# Mutating a nanobody against a Bacteroidota abasic site processing protein

The site on the abasic site processing protein from Bacteroidota posed a problem of mixed chemistry. Lysine and arginine side chains shared the surface with acidic, aromatic and aliphatic groups. Covering such a surface displaces water from charges, a cost that ion pairs, hydrogen bonds and nonpolar packing must repay.

Target sequence: MCFQTELSLTYTQLENRFNAMFREGADYKSGKYSGFSHPRTPVIANRDPGTLEMMQWGLIPPWAKDTEIKKYTLNARLETLRSKPSFRDSVNRRCLVAASAFYEWQWLDPKGKKKQKYTLKLPGGEAFGLAGLWNTWTDRDTGEVMDTYTIITTEANELMSRIHNSKKRMPVLIDRGHETDWLENGEMVMQNDRLQATQDSQLTIPGKRTRQSTALK

Starting nanobody sequence: QVQLVESGGGSVQAGGSLRLSCAASGNTDIIDGYGWFRQAPGKEREGVAALEVETRTPYYADSVKGRFTVSLDNAKNTVYLQMNSLKPEDTALYYCAASSHELRGGFSPLKLYDYWGQGTQVTVSA

Predicted starting complex, target first:
């Protein structure tokens, strides 16, 4: 499952890449994002494809009475999202989640006690759009309006099945030439076969780390 | 939609065994986890056992570890609870539940179980 992404681009680089403008006052910060902290990150939603919106990772469905569900909605499985209670109301609210990399962990033992971290990028560090769904939710207690998203996942290709060996999933990278088609009509054309993997650091508990850089393809 | 039907409840003496079954029907492809819950009179509903569908990873409440075993027959879409060494304290109405979300290394909160059975009574006499 995709739980960590990166955006290493400036405001201007993102605006040029996606042919969209940030809203006035957007607080975009480049860096690494962990879905577990529910960060606000740049997305292009089909409601306004000329705008880079800051949305919170962790989709809150319209029926939710509080925000706890966002802990369980970082990803939506393509195969079932149309029927799942958390996602079925949002199947036509499409977005592109901007990223320059995402991360995955390979299990080195059957229980996942030892893991190898991999960084997944396109050649040259090219930025890409992850297929997502969005929803706007209003906090009943405070009146705050929250724009939220989930990242769509699918069955891993050959590369990602070796890396994400625990569950063999990958996010959907929309082909650049088909981003408008995804937003407008939901046509999903993937560019995942262009992914390149680099080994990062290996975490060995307690405290030992070995950094390696290896391309897997 | 998903429907859950429990069976296998009944009365036994302390030390006895029962096997509960929960047949799932409908759109079972969206189920990521099953749970067994129980509610004794005057008490709150509590988790007993849970199972992640994809990994077959089981979880148990401390009060039943070593005595109860949860399993899944995916071909029949049926989850089982084998209850051994039963105690009077195990007397309760037992519910099967299903979640459309992955379990987070244990029991999910009750509100994340989208589908519930009607329950089957288990009574353990001293």
């Amino acid at each position: 499952m995709c739980f960590q992404t990166e955006l290493s681009l400036t405001y201007t680089q993102l605006e040029n890449r996606f042919n969209a403008m940030f809203r006035e006052g957007a607080d975009y910060k480049s860096g690494k994002y962990s879905g577990f902290s529910h960060p606000r990150t740049p997305v292009i939603a089909n409601r306004d494809p000329g705008t880079l919106e800051m949305m919170q990772w962790g989709l809150i469905p319209p029926w939710a009475k509080d925000t706890e569900i966002k802990k369980y909605t970082l990803n939506a499985r393509l195969e079932t999202l149309r029927s799942k209670p958390s996602f079925r109301d949002s199947v036509n609210r499409r977005c592109l989640v901007a990223a320059s990399a995402f991360y995955e962990w390979q299990w080195l033992d059957p229980k996942g006690k030892k893991k190898q971290k991999y960084t997944l990028k396109l050649p040259g560090g090219e930025a890409f759009g992850l297929a997502g769904l969005w929803n706007t939710w209003t906090d009943r207690d405070t009146g705050e309006v929250m724009d939220t998203y989930t990242i769509i996942t699918t069955e891993a290709n050959e590369l990602m099945s070796r890396i994400h060996n625990s569950k063999k999933r990958m996010p959907v990278l929309i082909d650049r030439g088909h981003e408008t088609d995804w937003l407008e009509n939901g046509e999903m054309v993937m560019q995942n076969d262009r992914l390149q993997a680099t080994q990062d650091s290996q975490l060995t508990i307690p405290g030992k780390r070995t950094r390696q850089s290896t391309a897997l393809k | 939609q998903v429907q859950l039907v429990e069976s296998g409840g009944g009365s036994v003496q302390a030390g006895g065994s029962l096997r509960l079954s929960c047949a799932a029907s409908g759109n079972t492809d969206i189920i990521d986890g099953y749970g067994w819950f129980r509610q004794a009179p005057g008490k709150e509903r509590e988790g007993v056992a849970a199972l992640e569908v994809e990994t077959r990873t089981p979880y148990y409440a401390d009060s039943v570890k070593g005595r109860f075993t949860v399993s899944l027959d995916n071909a029949k879409n049926t989850v089982y609870l084998q209850m051994n060494s039963l105690k009077p304290e195990d007397t309760a109405l037992y519910y099967c539940a299903a979640s459309s979300h992955e379990l987070r290394g244990g029991f999910s909160p009750l509100k994340l179980y989208d589908y519930w059975g009607q329950g089957t009574q288990v009574t353990v006499s001293a």

Residues were numbered sequentially along each chain, without an antibody numbering scheme. All three of the nanobody's binding loops, CDR1, CDR2 and CDR3, met the target, and every mutation was made in the nanobody. The structures and binding effects described here were computed, not measured.

(1) The first variant changed aspartate 29 to asparagine in CDR1 and glutamate 102 to threonine in CDR3. Asp29 had grazed target Thr80, while Glu102 had formed salt bridges with target Arg77 and Lys167. With these mutations introduced, predicted affinity fell sharply, and no reliable complex emerged. Removing acidic groups without offering those cations another partner may have been responsible.

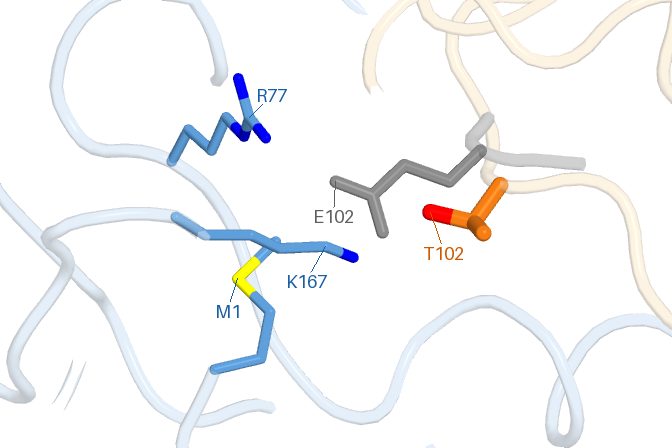
Glutamate 102 to threonine, with the old side chain gray, the new one orange, and target Met1, Arg77 and Lys167 blue. These views use one predicted model apiece and draw its polar contacts as dashes; the text follows the consensus of the predictions, so the two can differ.

(2) In CDR3 of the starting design, histidine 101 was changed to asparagine, glutamate 102 to phenylalanine and arginine 104 to methionine. His101 had hydrogen-bonded to target Ser86 and the Tyr72 backbone, Glu102 had paired with Arg77 and Lys167, and both His101 and Arg104 had rested against Tyr72. Modeling suggested that the binder lost much of its affinity. It could not be placed with confidence, perhaps because several polar contacts went unreplaced.

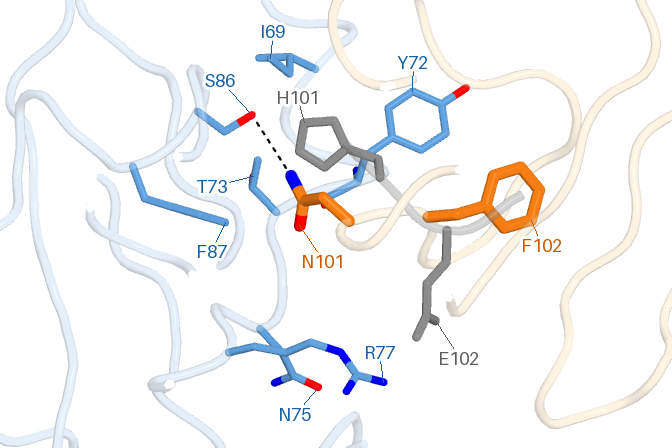
Histidine 101 to asparagine and glutamate 102 to phenylalanine, near target Tyr72, Arg77 and Ser86.

(3) This variant changed isoleucine 30 to serine, proline 109 to tyrosine, leucine 112 to glutamate and tyrosine 115 to phenylalanine. Ile30 had lain against target Thr80, Ser83 and Lys84, and Leu112 against target Ile69 and Tyr72; the other two made marginal contacts. The variant was predicted to bind far less strongly. Its orientation was uncertain, but making two aliphatic contact residues polar plausibly cost packing.

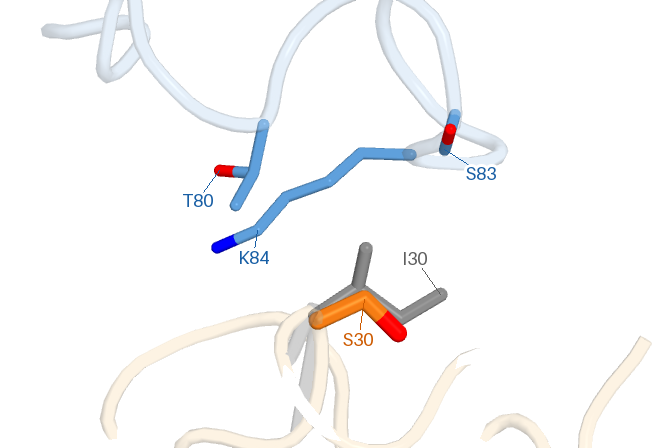
Isoleucine 30 to serine, overlaid on the earlier design's pose, beside target Thr80, Ser83 and Lys84.

(4) Glutamate 54 to threonine, in CDR2, was combined with arginine 104 to asparagine. Glu54 had paired with target Arg77 and leaned on Lys167, while Arg104 had contacted target Tyr72. By the model's reckoning, this was a weaker binder than the starting design. Thr54 made no steady contact, whereas Asn104 still met Tyr72 and hydrogen-bonded to the target's Lys71 backbone. Binder Asp32 gained a salt bridge to Arg77, so lost packing against Lys167 was a plausible cause.

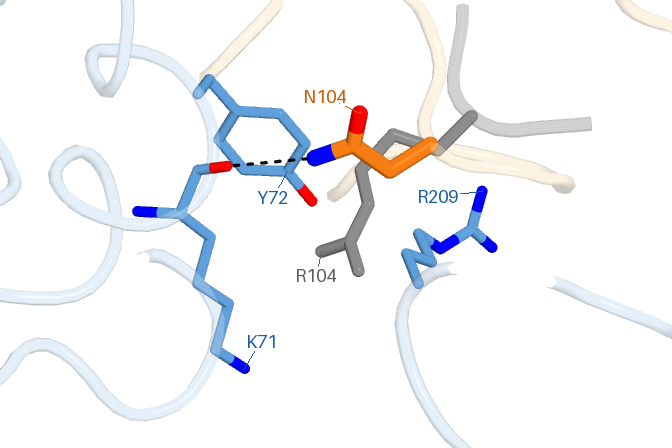
Arginine 104 to asparagine, with target Lys71, Tyr72 and Arg209.

(5) Proline 109 was changed to leucine and aspartate 114 to serine, both in CDR3. Pro109 had brushed target Glu68 and Tyr72, and Asp114 target Pro85. With this pair introduced, computed affinity dropped steeply. No dependable arrangement was found, and such light contacts did not explain the loss.

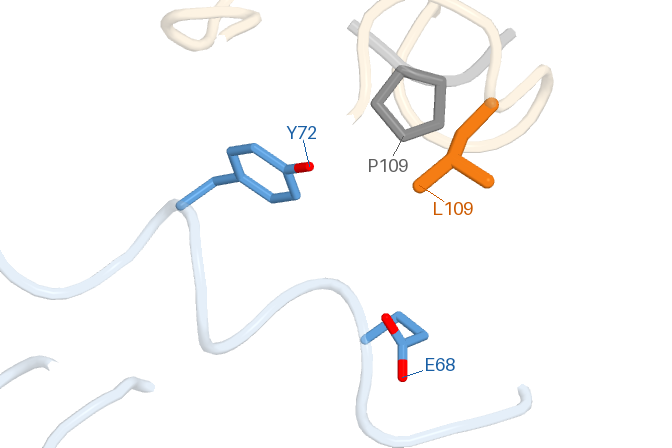
Proline 109 to leucine, beside target Glu68 and Tyr72.

(6) The next variant changed aspartate 29 to leucine, serine 108 to glycine, leucine 112 to isoleucine and aspartate 114 to glycine. Only Leu112 had made substantial contact, with target Ile69 and Tyr72. Modeling suggested a large loss of affinity and left the complex unresolved. Two glycines may have loosened CDR3, or isoleucine's different branching may have fitted poorly.

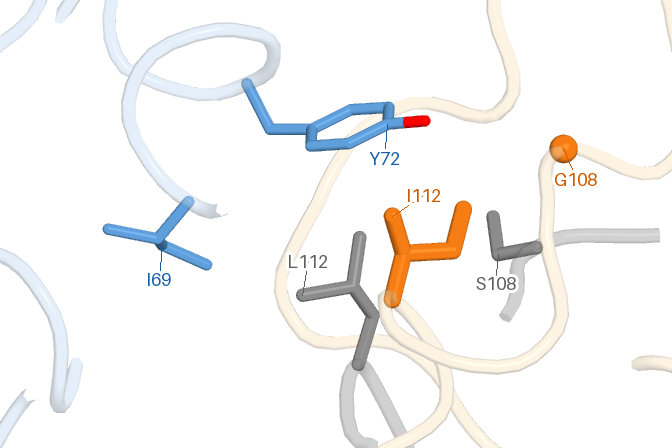
Leucine 112 to isoleucine and serine 108 to glycine, with target Ile69 and Tyr72.

(7) Glutamate 102 was changed to tryptophan, arginine 104 to tyrosine and aspartate 114 to leucine. On the target, these had respectively bridged Arg77 and Lys167, rested on Tyr72 and grazed Pro85. The variant was expected to bind far less strongly, and its placement was unreliable. Added aromatic bulk and uncompensated salt bridge losses were both possible causes.

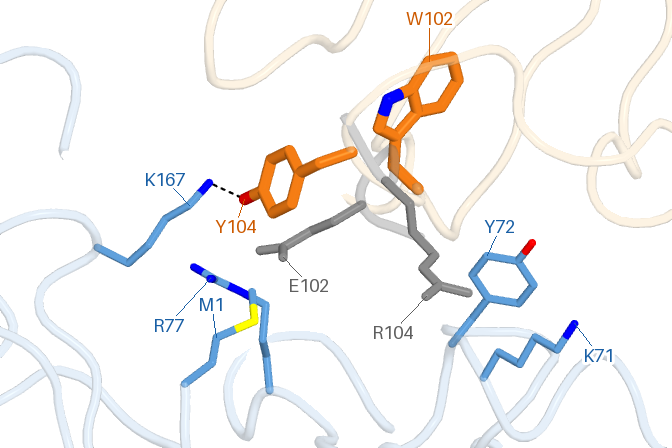
Glutamate 102 to tryptophan and arginine 104 to tyrosine, near target Tyr72, Arg77 and Lys167.

(8) This variant changed aspartate 32 to tryptophan, serine 100 to tryptophan, glutamate 102 to glutamine and arginine 104 to methionine. Asp32 had held target Lys84 by a salt bridge and Ser100 by packing and a backbone hydrogen bond; the other two had the contacts just described. The model judged it a far weaker binder than the starting design. No convincing complex formed, possibly because two indole rings crowded Lys84 while two negative charges disappeared.

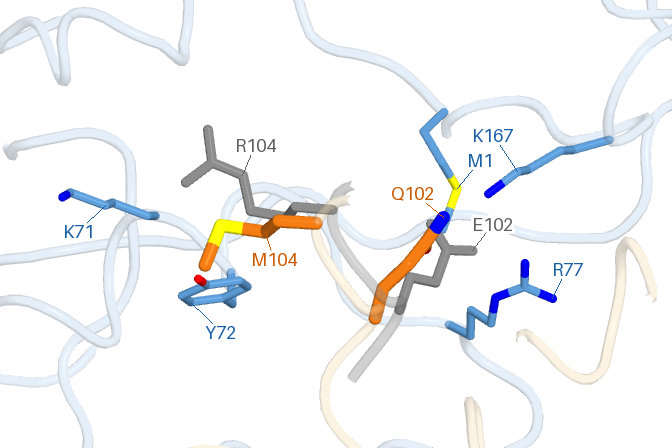
Glutamate 102 to glutamine and arginine 104 to methionine, overlaid on the earlier design's pose, with target Tyr72, Arg77 and Lys167.

(9) Aspartate 29 was changed to serine, aspartate 32 to glutamate, proline 109 to isoleucine and tyrosine 115 to valine. Asp32 had paired with target Lys84, while the others lay at the interface's fringe. With these introduced, predicted affinity fell greatly, leaving no trustworthy contacts to inspect. Glutamate kept the charge at position 32, but its extra length may have misplaced the carboxylate.

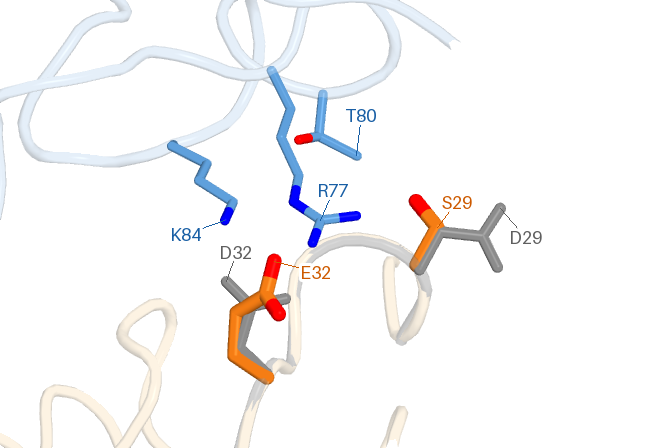
Aspartate 32 to glutamate and aspartate 29 to serine, overlaid on the earlier design's pose, with target Arg77, Thr80 and Lys84.

(10) Aspartate 29 to glutamate accompanied glutamate 102 to leucine, replacing residues that had skimmed target Thr80 and bridged target Arg77 and Lys167, respectively. Modeling suggested that the binder lost considerable affinity and had no settled orientation. Keeping an acid at position 29 apparently could not offset the missing bridges.

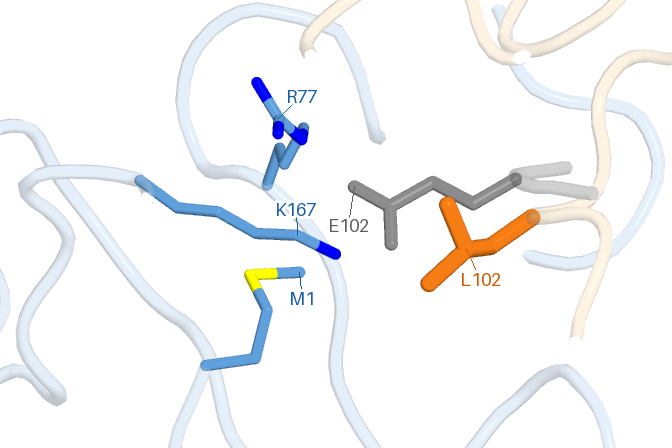
Glutamate 102 to leucine, with target Met1, Arg77 and Lys167.

(11) Another variant changed aspartate 29 to glutamine, aspartate 32 to glutamate, glutamate 54 to lysine and tyrosine 115 to histidine. Asp32 had engaged target Lys84, and Glu54 target Arg77 and Lys167; the others scarcely reached the target. The variant was predicted to bind much less strongly, so the starting design remained the best design so far. The complex was ill defined, but Lys54 may have been repelled by the target's cations.

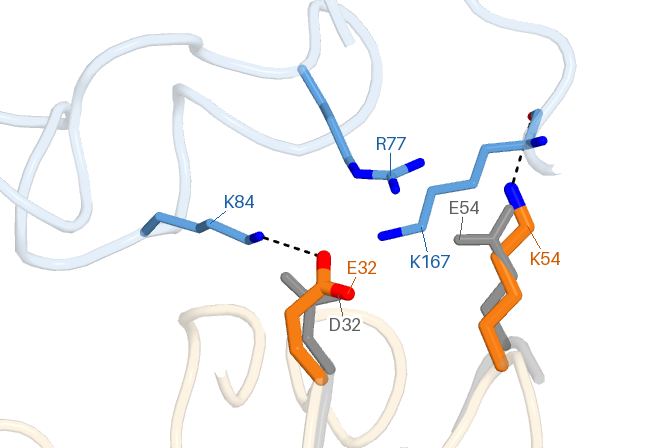
Glutamate 54 to lysine and aspartate 32 to glutamate, near target Arg77, Lys84 and Lys167.

(12) Serine 100 was changed to threonine and proline 109 to lysine. Ser100 had held target Lys84, and Pro109 had brushed target Glu68 and Tyr72. By the model's reckoning, this was a stronger binder, and both mutations were carried forward. Thr100 kept the Lys84 contacts and also reached target Pro85, presumably through its added methyl group. Lys109 formed a salt bridge with Glu68, although it approached the like charge of target Lys71. Either mutation could have supplied the gain.

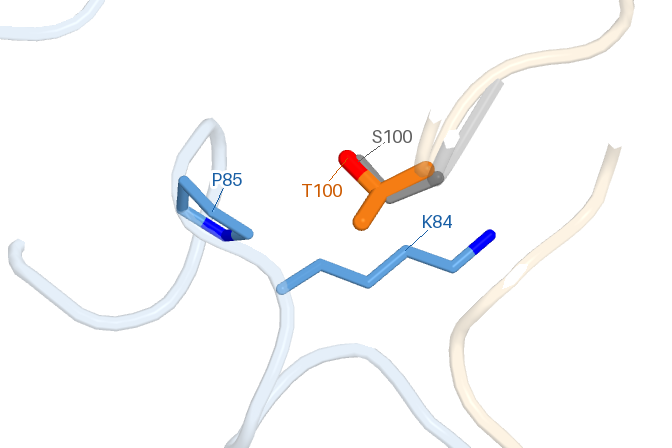
Serine 100 to threonine, beside target Lys84 and Pro85.

(13) On that background, isoleucine 30 was changed to tyrosine, leucine 103 to valine, arginine 104 to tryptophan and lysine 111 to tyrosine. On the target, these had respectively covered Thr80, Ser83 and Lys84, grazed Tyr72, hydrogen-bonded to the Lys71 backbone and paired with Asp66. With all four introduced, computed affinity fell sharply, and none was kept. The binder's position was uncertain; three new aromatic side chains may have been too bulky.

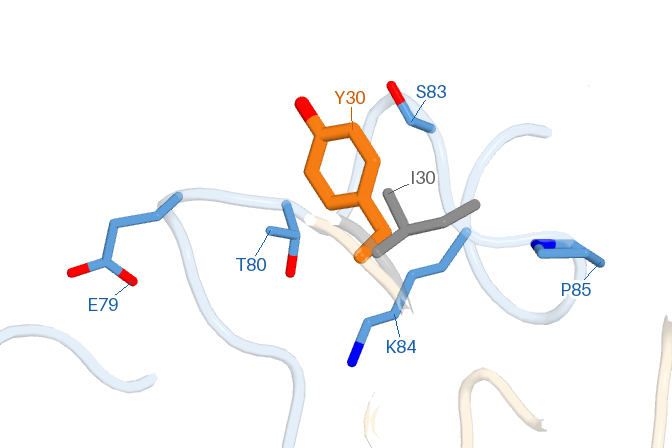
Isoleucine 30 to tyrosine, overlaid on the earlier design's pose, near target Thr80, Ser83 and Lys84.

(14) This variant changed arginine 56 to glycine, threonine 57 to isoleucine, arginine 104 to leucine and glycine 106 to aspartate. The two CDR2 residues had lacked steady contacts, Arg104 had bonded to the target's Lys71 backbone, and Gly106 had skimmed target Tyr72. Modeling suggested that the binder gained affinity, and it became the best design so far. Leu104 lay against Lys71 and Tyr72, while Asp106 formed a salt bridge with Lys71 and both packed against and hydrogen-bonded to Tyr72. These contacts probably outweighed losses that included the bridge from Lys109 to target Glu68. Gly56 and Ile57 made no steady contact, though indirect effects were possible.

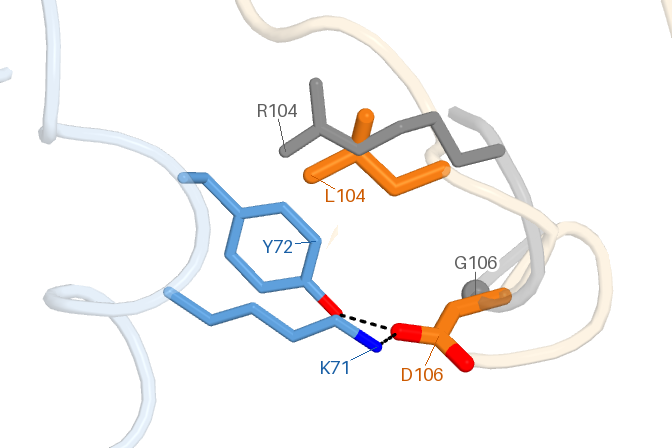
Arginine 104 to leucine and glycine 106 to aspartate, with target Lys71 and Tyr72.

(15) Threonine 55 was changed to aspartate, histidine 101 to leucine and glutamate 102 to proline. Thr55 had touched target Lys167, by now Glu102's only salt bridge partner, and His101 had engaged target Tyr72, Ser86 and Phe87. The variant was predicted to bind more strongly, and all three mutations were retained. Asp55 paired with Lys167, Leu101 settled against target Ile69 and Tyr72, and Pro102 only grazed Tyr72. Handing Lys167 to another acid may explain why removing Glu102 was tolerated here, although no mutation was tested alone.

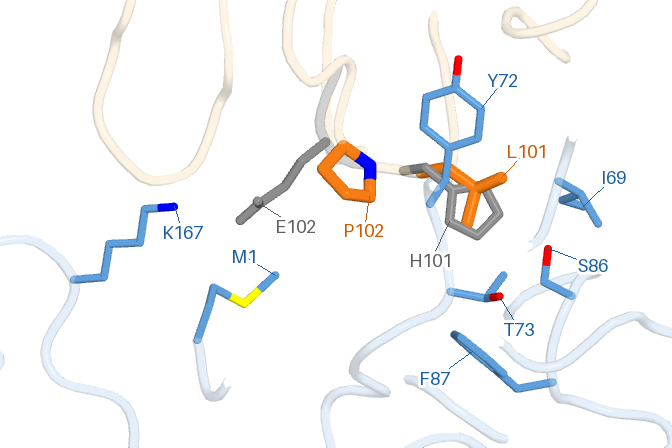
Histidine 101 to leucine and glutamate 102 to proline, near target Ile69, Tyr72, Ser86 and Lys167.

(16) Glutamate 54, which had paired with target Arg77 and leaned on Lys167, was changed to leucine. By the model's reckoning, the variant was a stronger binder than the best design so far, and it was kept. Leu54 still lay against Lys167, while Arg77 gained a salt bridge with binder Asp32 and a backbone hydrogen bond with binder Asp29. Leucine probably suited the aliphatic stem of Lys167, a contact the shorter threonine had lost in variant 4.

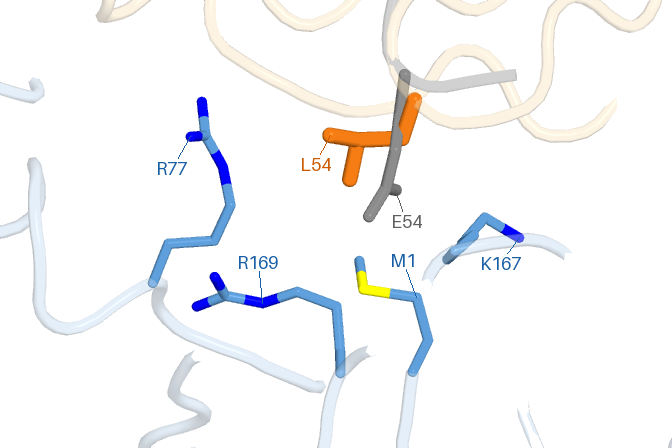
Glutamate 54 to leucine, with target Arg77, Lys167 and Arg169.

Variant 16, which accumulated the mutations of variants 12, 14 and 15 as well as its own, was the best overall. It was predicted to bind far more strongly than the starting design, with a confidently modeled interface.

Final sequence: QVQLVESGGGSVQAGGSLRLSCAASGNTDIIDGYGWFRQAPGKEREGVAALEVLDGIPYYADSVKGRFTVSLDNAKNTVYLQMNSLKPEDTALYYCAASTLPLLGDFSKLKLYDYWGQGTQVTVSA

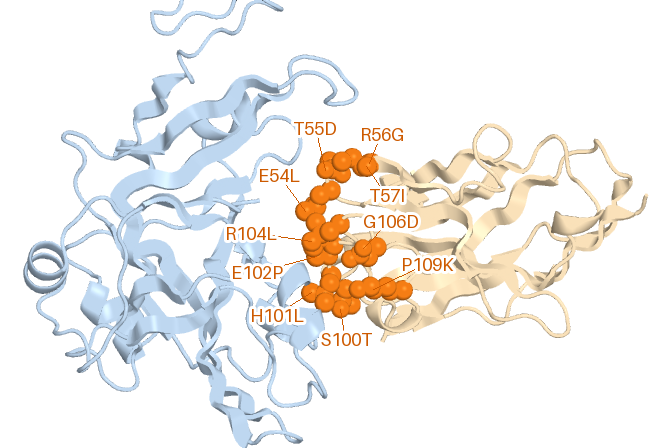
The final complex, with the target pale blue, the binder pale orange and side chains differing from the start as orange spheres.

The predictions favored a binder that gave the target's cations acidic partners: Asp32 for Arg77 and Lys84, Asp55 for Lys167, and Asp106 for Lys71. They also favored aliphatic packing, above all leucines at binder positions 101, 104 and 112 around target Tyr72. Binder Ile30 covered target Thr80 and Lys84, Leu54 met Lys167, and Ile57 reached Trp107 in the final model. Binder Thr100 combined packing against target Pro85 with a backbone hydrogen bond to Lys84.

The cautions were less certain, because every rejected variant carried several mutations. The predictions disfavored removing the acid paired with target Lys167 without supplying another, lengthening binder Asp32, placing lysine or threonine at position 54, replacing Ile30 or Leu112, and adding large aromatic side chains to the contact loops.